# A nanobody interface on a DUF2513 protein

A tyrosine set in a loop, just after two acidic residues, was the landmark of this site on a DUF2513 domain-containing protein from Gammaproteobacteria. Every structure and binding effect described here came from computation, not experiment.

Target sequence: MFSIHIEEFFLDCTKILKQLYMSFPMKSNVFVEDISGPDQADEYGLHSDRFQSCFGAMLWLEQERFIKFESTLKQEAIDQATLTSKGLKLMSSICHDQQINVLTEQIHPIIEGLKGLPNIDTLNHIMKHGTSSQLAIAMQHLIHKYSDN

Starting nanobody sequence: QVQLQESGGGLVQPGSSLRLSCAASGFTFDNYDMNWVRQAPGKGPEWVSSIWVFSGSKNYATSVKGRFSISRDNPSKTLYLQMNSLRPEDSAVYYCAARLSILFSSSGSYEKYRGQGTQVTVSS

Computed backbone of the complex, before any changes:
């Protein structure tokens, strides 16, 4: 079971990767508020912890070579972003993970067609019908599978 | 005891330059993203610039981009802001603010510290 901020990290990763998958191969901007929601500056003039963590997820995905971008727009967005070949492989590959397949069957036990679909379709199913914990588990497994060893 | 001590403010004419410093102690400086924030009388705080541990990225508010330059020196635990081509609208109390980098949080909370500020006044 993830702590709340680790669960949010995997949810943010899923949303970032999905947005870039939908625009692939075109470069696009990814705004933090489109991922983590509207944000108000605090008494220091700084973004909230939630916003900070989401922007951190964007930087982490680039550091781990799932995405690439040309620059940041202040602390508010990544600019000219797209999936790397590794990020594309994570999203477009057929889902063979046993634990993810079990999760999707528990969410919607009468739909057997999720086996043999790309990971993006599996993630979309969990986003629409599952819990945030289930989505975080799925994303953790996919990131692990496609990370450099 | 955490301390952030700003210095280098003053009264200057438009077009002048100032260099602000912020001396830090009582925390592991290298693990914190560093920020400059300013507050003019009767206004809320305005973010000015940041320098991030994770990427080393420097970011600026649109109003100061091209005129201000942020830097840090980790051995001396000091943050700097070089302010060039100063304008009357840059007049404010300038605060140094630290926030624990995402790399070093164990709980999803990020400790924040702010100094007492240094006054910058640009008189026309």
């Amino acid at each position: 079971m993830f702590s709340i901020h680790i669960e949010e990290f995997f949810l943010d990763c899923t949303k970032i990767l999905k947005q870039l998958y939908m625009s692939f191969p075109m470069k696009s901007n990814v705004f933090v508020e489109d991922i983590s929601g509207p944000d108000q500056a605090d008494e220091y003039g700084l973004h909230s912890d939630r916003f900070q963590s989401c922007f951190g997820a964007m930087l982490w995905l680039e550091q781990e070579r799932f995405i690439k971008f040309e620059s940041t727009l202040k602390q508010e967005a990544i600019d000219q972003a797209t999936l790397t070949s590794k990020g594309l492989k994570l999203m477009s590959s057929i889902c063979h993970d046993q634990q993810i397949n079990v999760l999707t069957e528990q969410i919607h036990p009468i739909i057997e067609g999720l086996k043999g679909l790309p990971n993006i379709d599996t993630l979309n199913h969990i986003m629409k019908h599952g819990t945030s914990s289930q989505l975080a588990i799925a994303m953790q497994h996919l990131i692990h599978k496609y990370s450099d060893n | 005891q955490v301390q952030l001590q700003e210095s280098g403010g003053g009264l200057v004419q438009p077009g002048s330059s100032l260099r602000l410093s912020c001396a830090a102690s009582g925390f592991t400086f290298d693990n914190y993203d560093m920020n400059w924030v300013r507050q003019a009388p009767g206004k809320g705080p305005e973010w000015v610039s940041s320098i991030w541990v994770f990427s080393g990225s420097k970011n600026y508010a649109t109003s100061v981009k091209g005129r201000f330059s942020i830097s840090r020196d980790n051995p001396s635990k000091t943050l700097y802001l070089q302010m060039n081509s100063l304008r009357p609208e840059d007049s404010a109390v300038y605060y140094c603010a630290a926030r624990l980098s995402i790399l070093f949080s164990s709980s999803g909370s990020y400790e924040k510290y702010r100094g007492q500020g240094t006054q910058v006044t640009v008189s026309s």

Residues are numbered sequentially along each chain, not by an antibody scheme. In the starting model, binder framework residues and Lys112 of CDR3 gathered around that tyrosine, target Tyr44, while CDR2 lay against the target helix carrying Phe55 and Leu59. Each step made one substitution in the best design so far and was judged against it.

## The centre, around target Leu46 and Gln52

The first step, Arg99Val in CDR3, was predicted to impair binding. The arginine had rested against target Leu46 and Gln52, hydrogen bonding to Gln52 and the backbone of His47. Valine's short, nonpolar side chain cannot make such bonds, which may explain why the variant had no reliable modelled pose. Arg99 stayed.

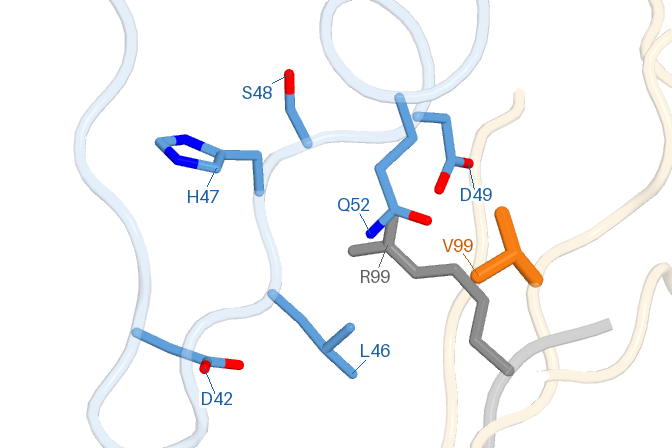
Arg99Val near target Leu46, His47 and Gln52, with the old side chain in gray, the new one in orange and target residues in blue. Only one of the repeated predictions is pictured each time, with dashes for its possible hydrogen bonds; only those that persist from model to model count as bonds in the text.

With Asn35His in CDR1, predicted affinity rose, and this became the best design so far. Both side chains touched target Leu46, but contacts shifted elsewhere. Binder Trp52, Ser57 and Asn59 gained packing against target Gly56, Leu59 and Phe55, respectively. Binder Pro45 lost target Glu43, Trp52 lost target Gln75, and Arg99 gave up its bond to the target's His47 backbone. The histidine ring may have helped by seating CDR2 differently on the helix.

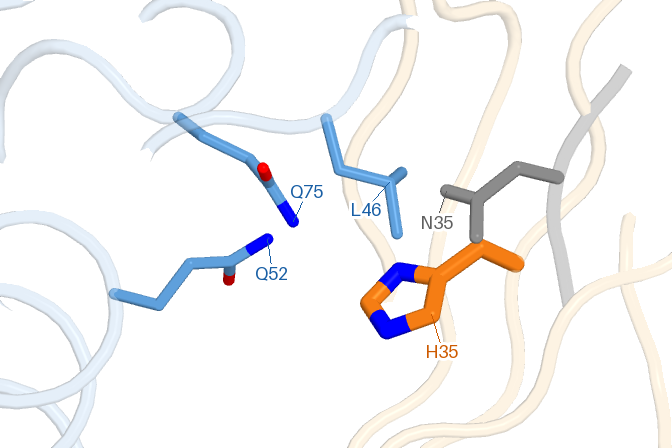
Asn35His beside target Leu46, Gln52 and Gln75.

## CDR3, from target His5 to Asp42 and Asp49

Ser105Val left predicted affinity about the same. Valine kept the backbone hydrogen bond to target His5 and added packing against it, but binder Gly108 lost its own backbone bond to that histidine. The changes may have offset each other, and serine was retained.

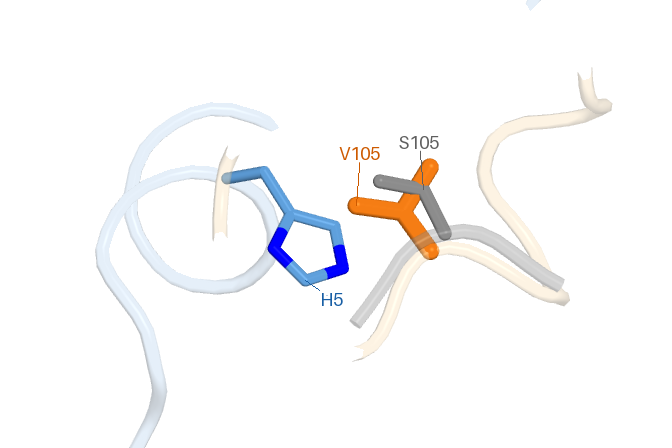
Ser105Val beside target His5.

Ser109Glu was computed to be neutral and was not carried forward. Neither side chain held a steady contact with the target, so the added negative charge apparently found no partner.

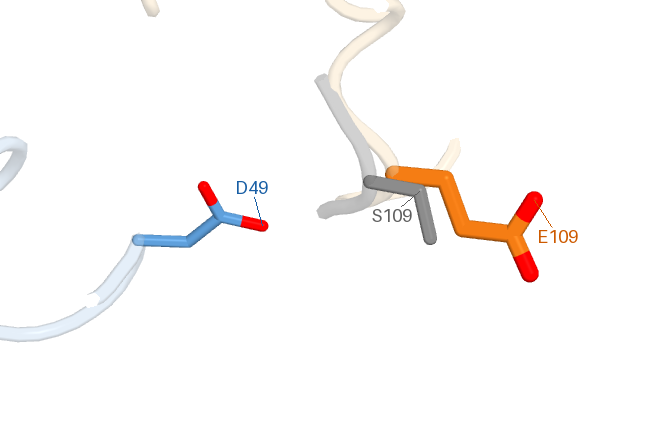
Ser109Glu with target Asp49.

Ser105Arg brought a large predicted loss. Serine had bonded to target His5 through its backbone, whereas the arginine variant could not be placed with confidence. Since valine was tolerated, arginine's length or charge was a likelier cause than removal of the hydroxyl.

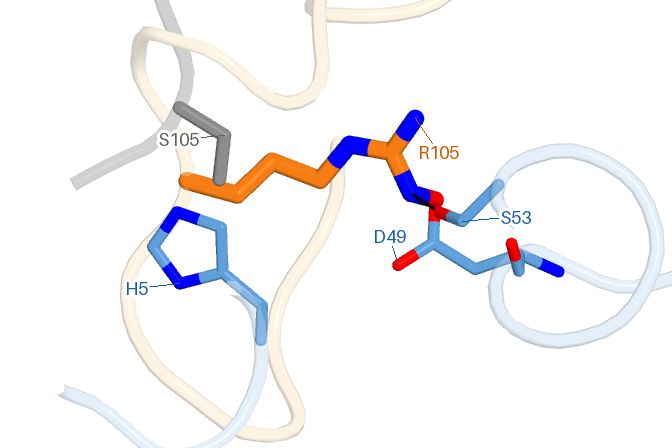
Ser105Arg with target His5, Asp49 and Ser53.

Predicted affinity fell sharply with Lys112Trp. Lysine had formed a salt bridge with target Asp42 and leaned on Tyr44, a natural fit for a charged tip on a flexible hydrocarbon stem. The variant gave no dependable pose, suggesting that a bulky neutral ring could not fill both roles.

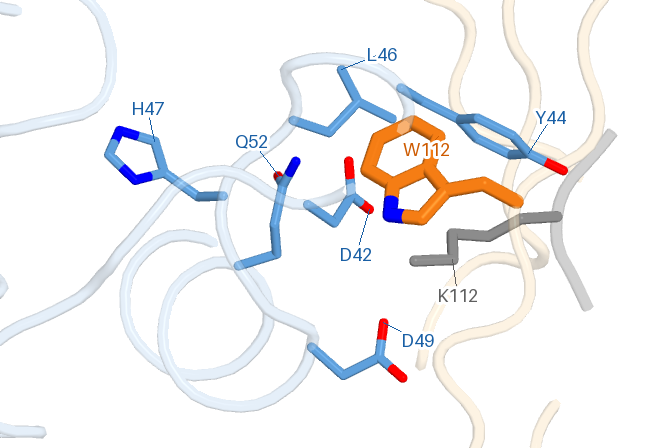
Lys112Trp laid onto the earlier design's pose, near target Asp42, Tyr44 and Leu46.

Arg99Lys was computed to be unfavorable. In the best design so far, the arginine formed a salt bridge with target Asp49 and lay against Gln52. Lysine kept the charge but left the binding mode uncertain, so arginine's reach and broad hydrogen-bonding head probably mattered too.

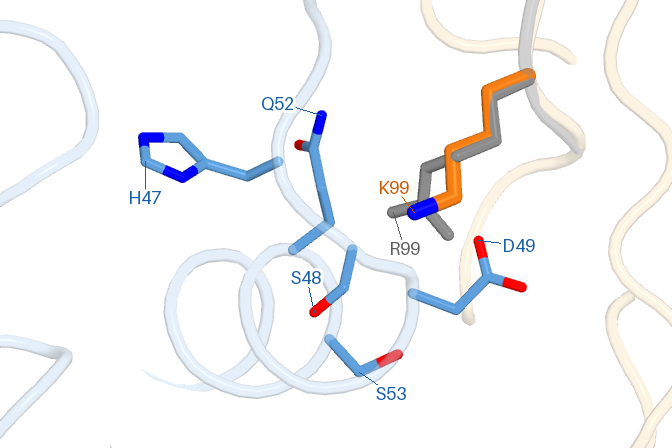
Arg99Lys laid onto the earlier design's pose, near target Asp49, Gln52 and Ser53.

## The target helix, from Asp49 to Gln63

In CDR2, Ser55Arg made no appreciable difference to predicted binding. Serine had only grazed target Leu59 and Gln63, while arginine lay against Gln63 and hydrogen bonded to it. However, binder Trp52, Ser57 and Ile102 lost their respective contacts with target Gly56, Leu59 and Phe9, perhaps cancelling the benefit. Ser55 stayed.

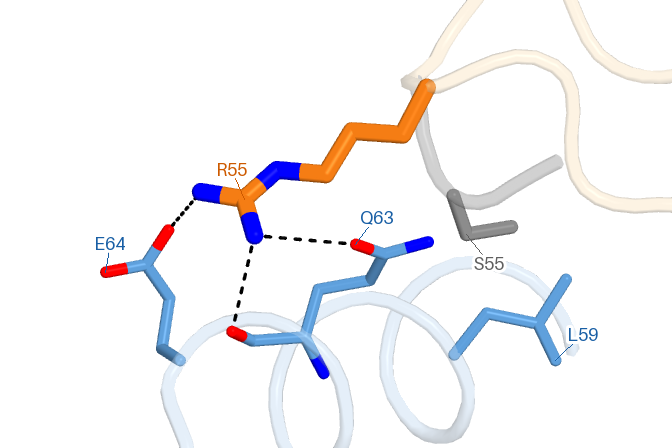
Ser55Arg with target Leu59, Gln63 and Glu64.

Ser57Gly was predicted to impair binding severely. Serine had touched target Leu59, and without it no convincing complex emerged. Glycine removes the side chain and frees the backbone, either of which could have unsettled CDR2.

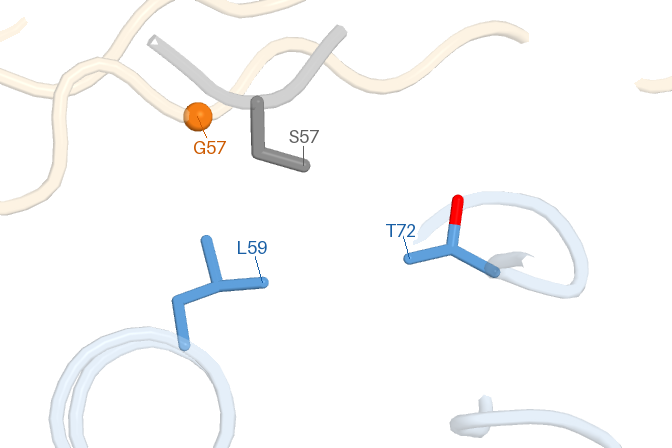
Ser57Gly near target Leu59 and Thr72.

The next step, Phe54Ile, produced a large predicted gain. Phenylalanine had contacted target Leu59 and Trp60; isoleucine kept both and also reached Gly56 and Gln63. Glycine leaves a shallow hollow on a helix surface, and a compact, branched side chain plausibly fitted there better than a flat ring. Elsewhere, binder Trp52 lost contact with target Gly56, and binder Arg99 gained packing against target Asp49. Ile54 joined His35 in the best design so far.

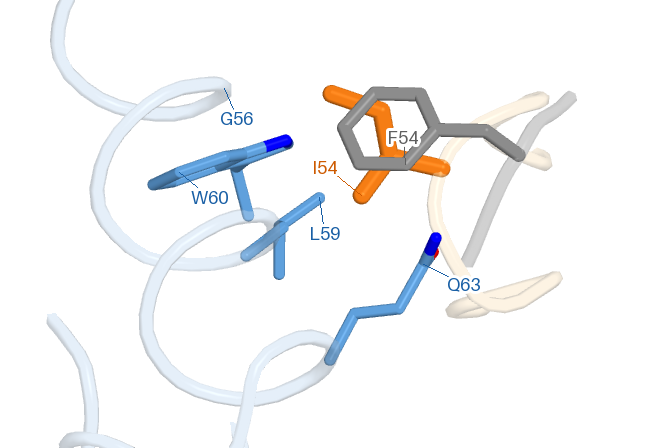
Phe54Ile against target Gly56, Leu59, Trp60 and Gln63.

At the same position, Ile54Met was computed to be strongly unfavorable. Methionine kept target Leu59 and Trp60 but missed Gly56 and Gln63, as phenylalanine had. Shape therefore seemed to matter beyond hydrophobicity alone.

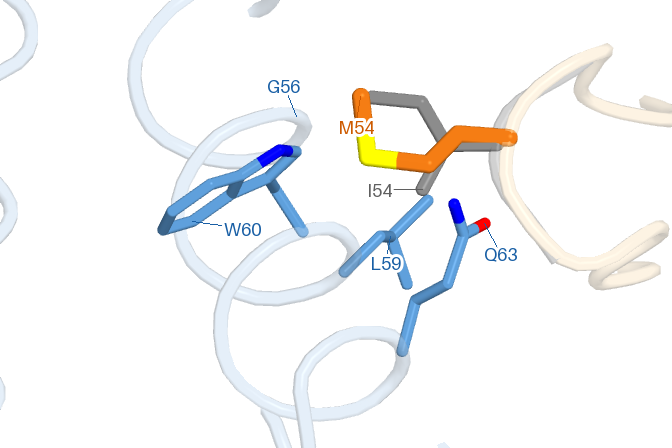
Ile54Met with target Gly56, Leu59, Trp60 and Gln63.

With Arg99Leu in CDR3, predicted affinity fell steeply. The arginine had by then been holding target Asp49 through a salt bridge, packing and a hydrogen bond to its backbone, while also touching Gln52 and bonding to Ser53. The leucine variant had no trustworthy pose. Together with valine and lysine, it suggested that this polar patch called for arginine's guanidinium group.

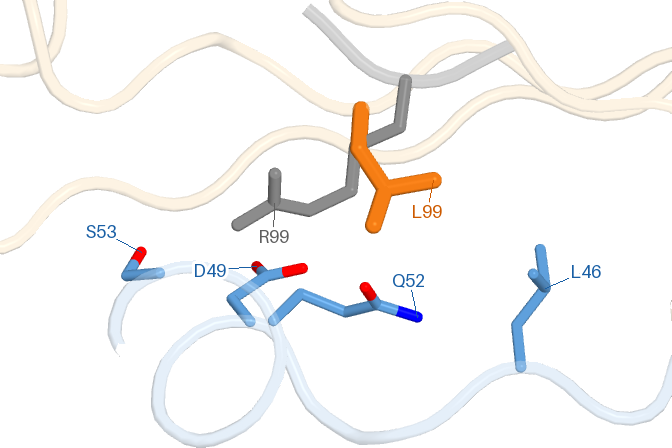
Arg99Leu among target Leu46, Asp49, Gln52 and Ser53.

Back in CDR2, Ser55Thr led to a predicted loss. Threonine preserved the backbone hydrogen bond to target Gln63 and added packing against it, so the contacts did not explain the result. As the larger arginine had been tolerated, branching close to the backbone was one possible cause.

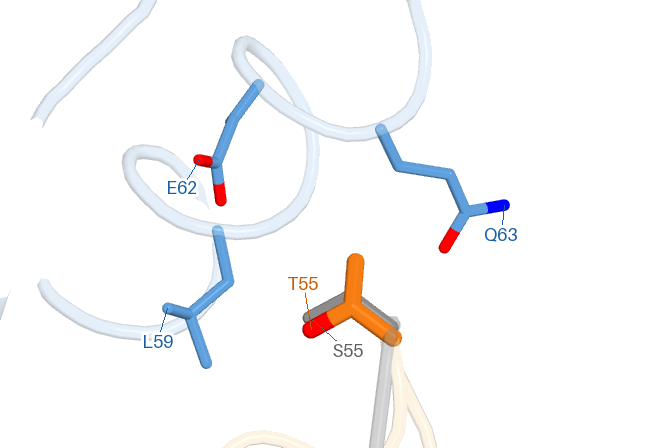
Ser55Thr near target Leu59, Glu62 and Gln63.

Ile54Tyr was predicted to impair binding greatly. Tyrosine met target Trp60 and Gln63 but lost Gly56 and Leu59. Like phenylalanine and methionine, it covered only part of the patch that isoleucine spanned, the likely reason all three fared worse. Ile54 remained.

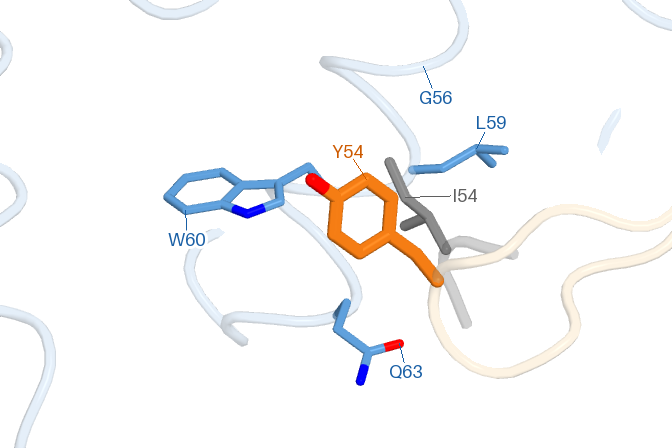
Ile54Tyr with target Gly56, Leu59, Trp60 and Gln63.

## The CDR3 periphery and the target's Tyr44 loop

Phe104Tyr was predicted to improve binding and was carried into the best design so far. Neither ring made steady contact with the target, so the contacts offered no explanation. The added hydroxyl might have suited an exposed position or influenced the shape of CDR3.

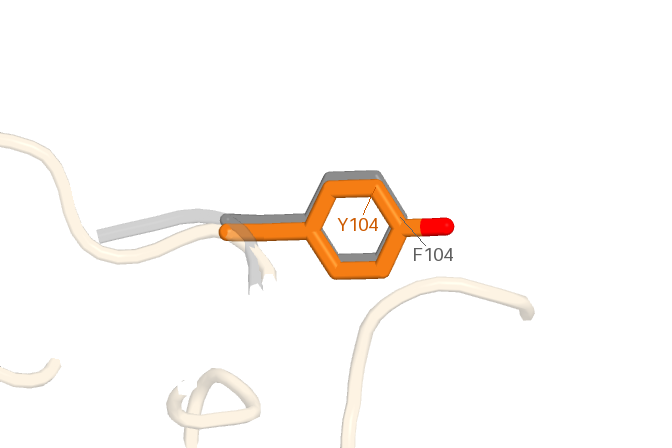
Phe104Tyr, with no target residue close enough to be drawn.

Lys112His caused a large predicted loss. Lysine's salt bridge to target Asp42 and its packing against Tyr44 gave way to a complex that could not be modelled reliably. Histidine is shorter and mostly uncharged at neutral pH, so this result, like that for tryptophan, pointed to a need for a positive charge on a flexible chain.

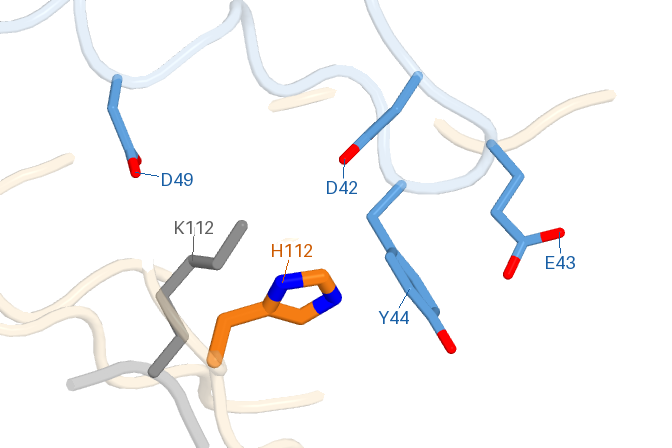
Lys112His near target Asp42, Glu43 and Tyr44.

In CDR1, His35Gln was computed to be highly unfavorable. Histidine had rested against target Leu46, while the glutamine variant found no well-defined pose. Both amides, asparagine and glutamine, fared worse than histidine, which suggested that the rigid ring mattered more than polarity alone.

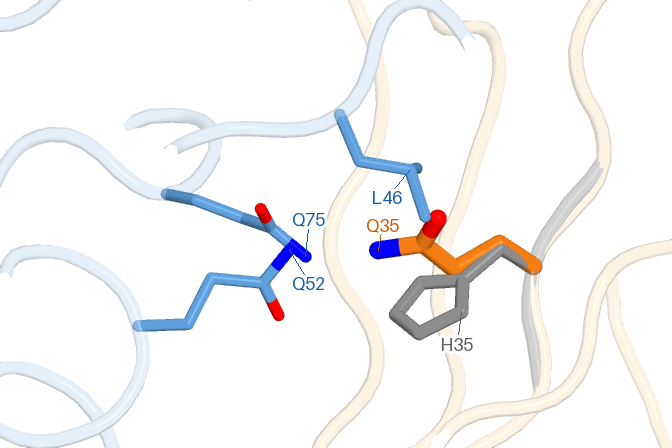
His35Gln laid onto the earlier design's pose, near target Leu46, Gln52 and Gln75.

## The interface as a whole

The best design overall carried Asn35His, Phe54Ile and Phe104Tyr. Its predicted binding was far better than that of the start, and its interface was modelled with moderate confidence.

Final nanobody sequence: QVQLQESGGGLVQPGSSLRLSCAASGFTFDNYDMHWVRQAPGKGPEWVSSIWVISGSKNYATSVKGRFSISRDNPSKTLYLQMNSLRPEDSAVYYCAARLSILYSSSGSYEKYRGQGTQVTVSS

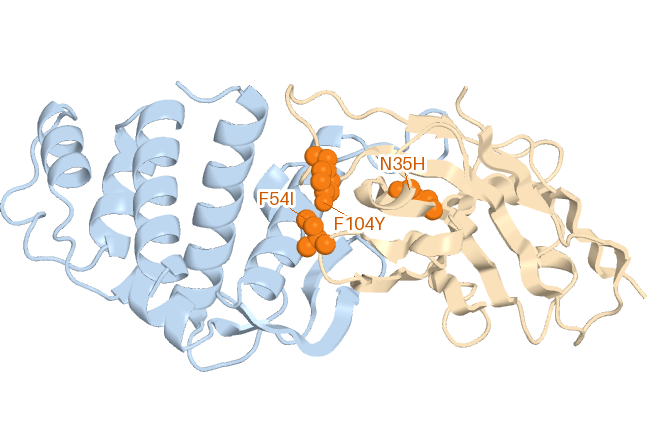
The final complex, with the target in pale blue, the binder in pale orange and side chains that differ from the start as orange spheres.

Several contacts in this model were never tested by substitution. Binder Pro45 and Arg114 flanked target Tyr44, binder Trp47 lay against target Lys74 and Gln75, and binder Trp52 spanned target Gln52, Phe55, Leu59 and Gln75.

Among the tested positions, the predictions favored a binder that met the target's acidic residues with specific positive side chains: Arg99 for target Asp49, and Lys112 for target Asp42 and the nearby Tyr44. They also favored compact, branched Ile54 on the target's Gly56, Leu59 and Trp60 patch, the His35 ring against target Leu46, and Tyr104 away from direct contact. Extra contacts from binder positions 55 and 105 brought no predicted gain. The choices to avoid were lysine or aliphatic residues at 99, rings at 112, aromatics or methionine at 54, amides at 35, glycine at 57, threonine at 55 and arginine at 105.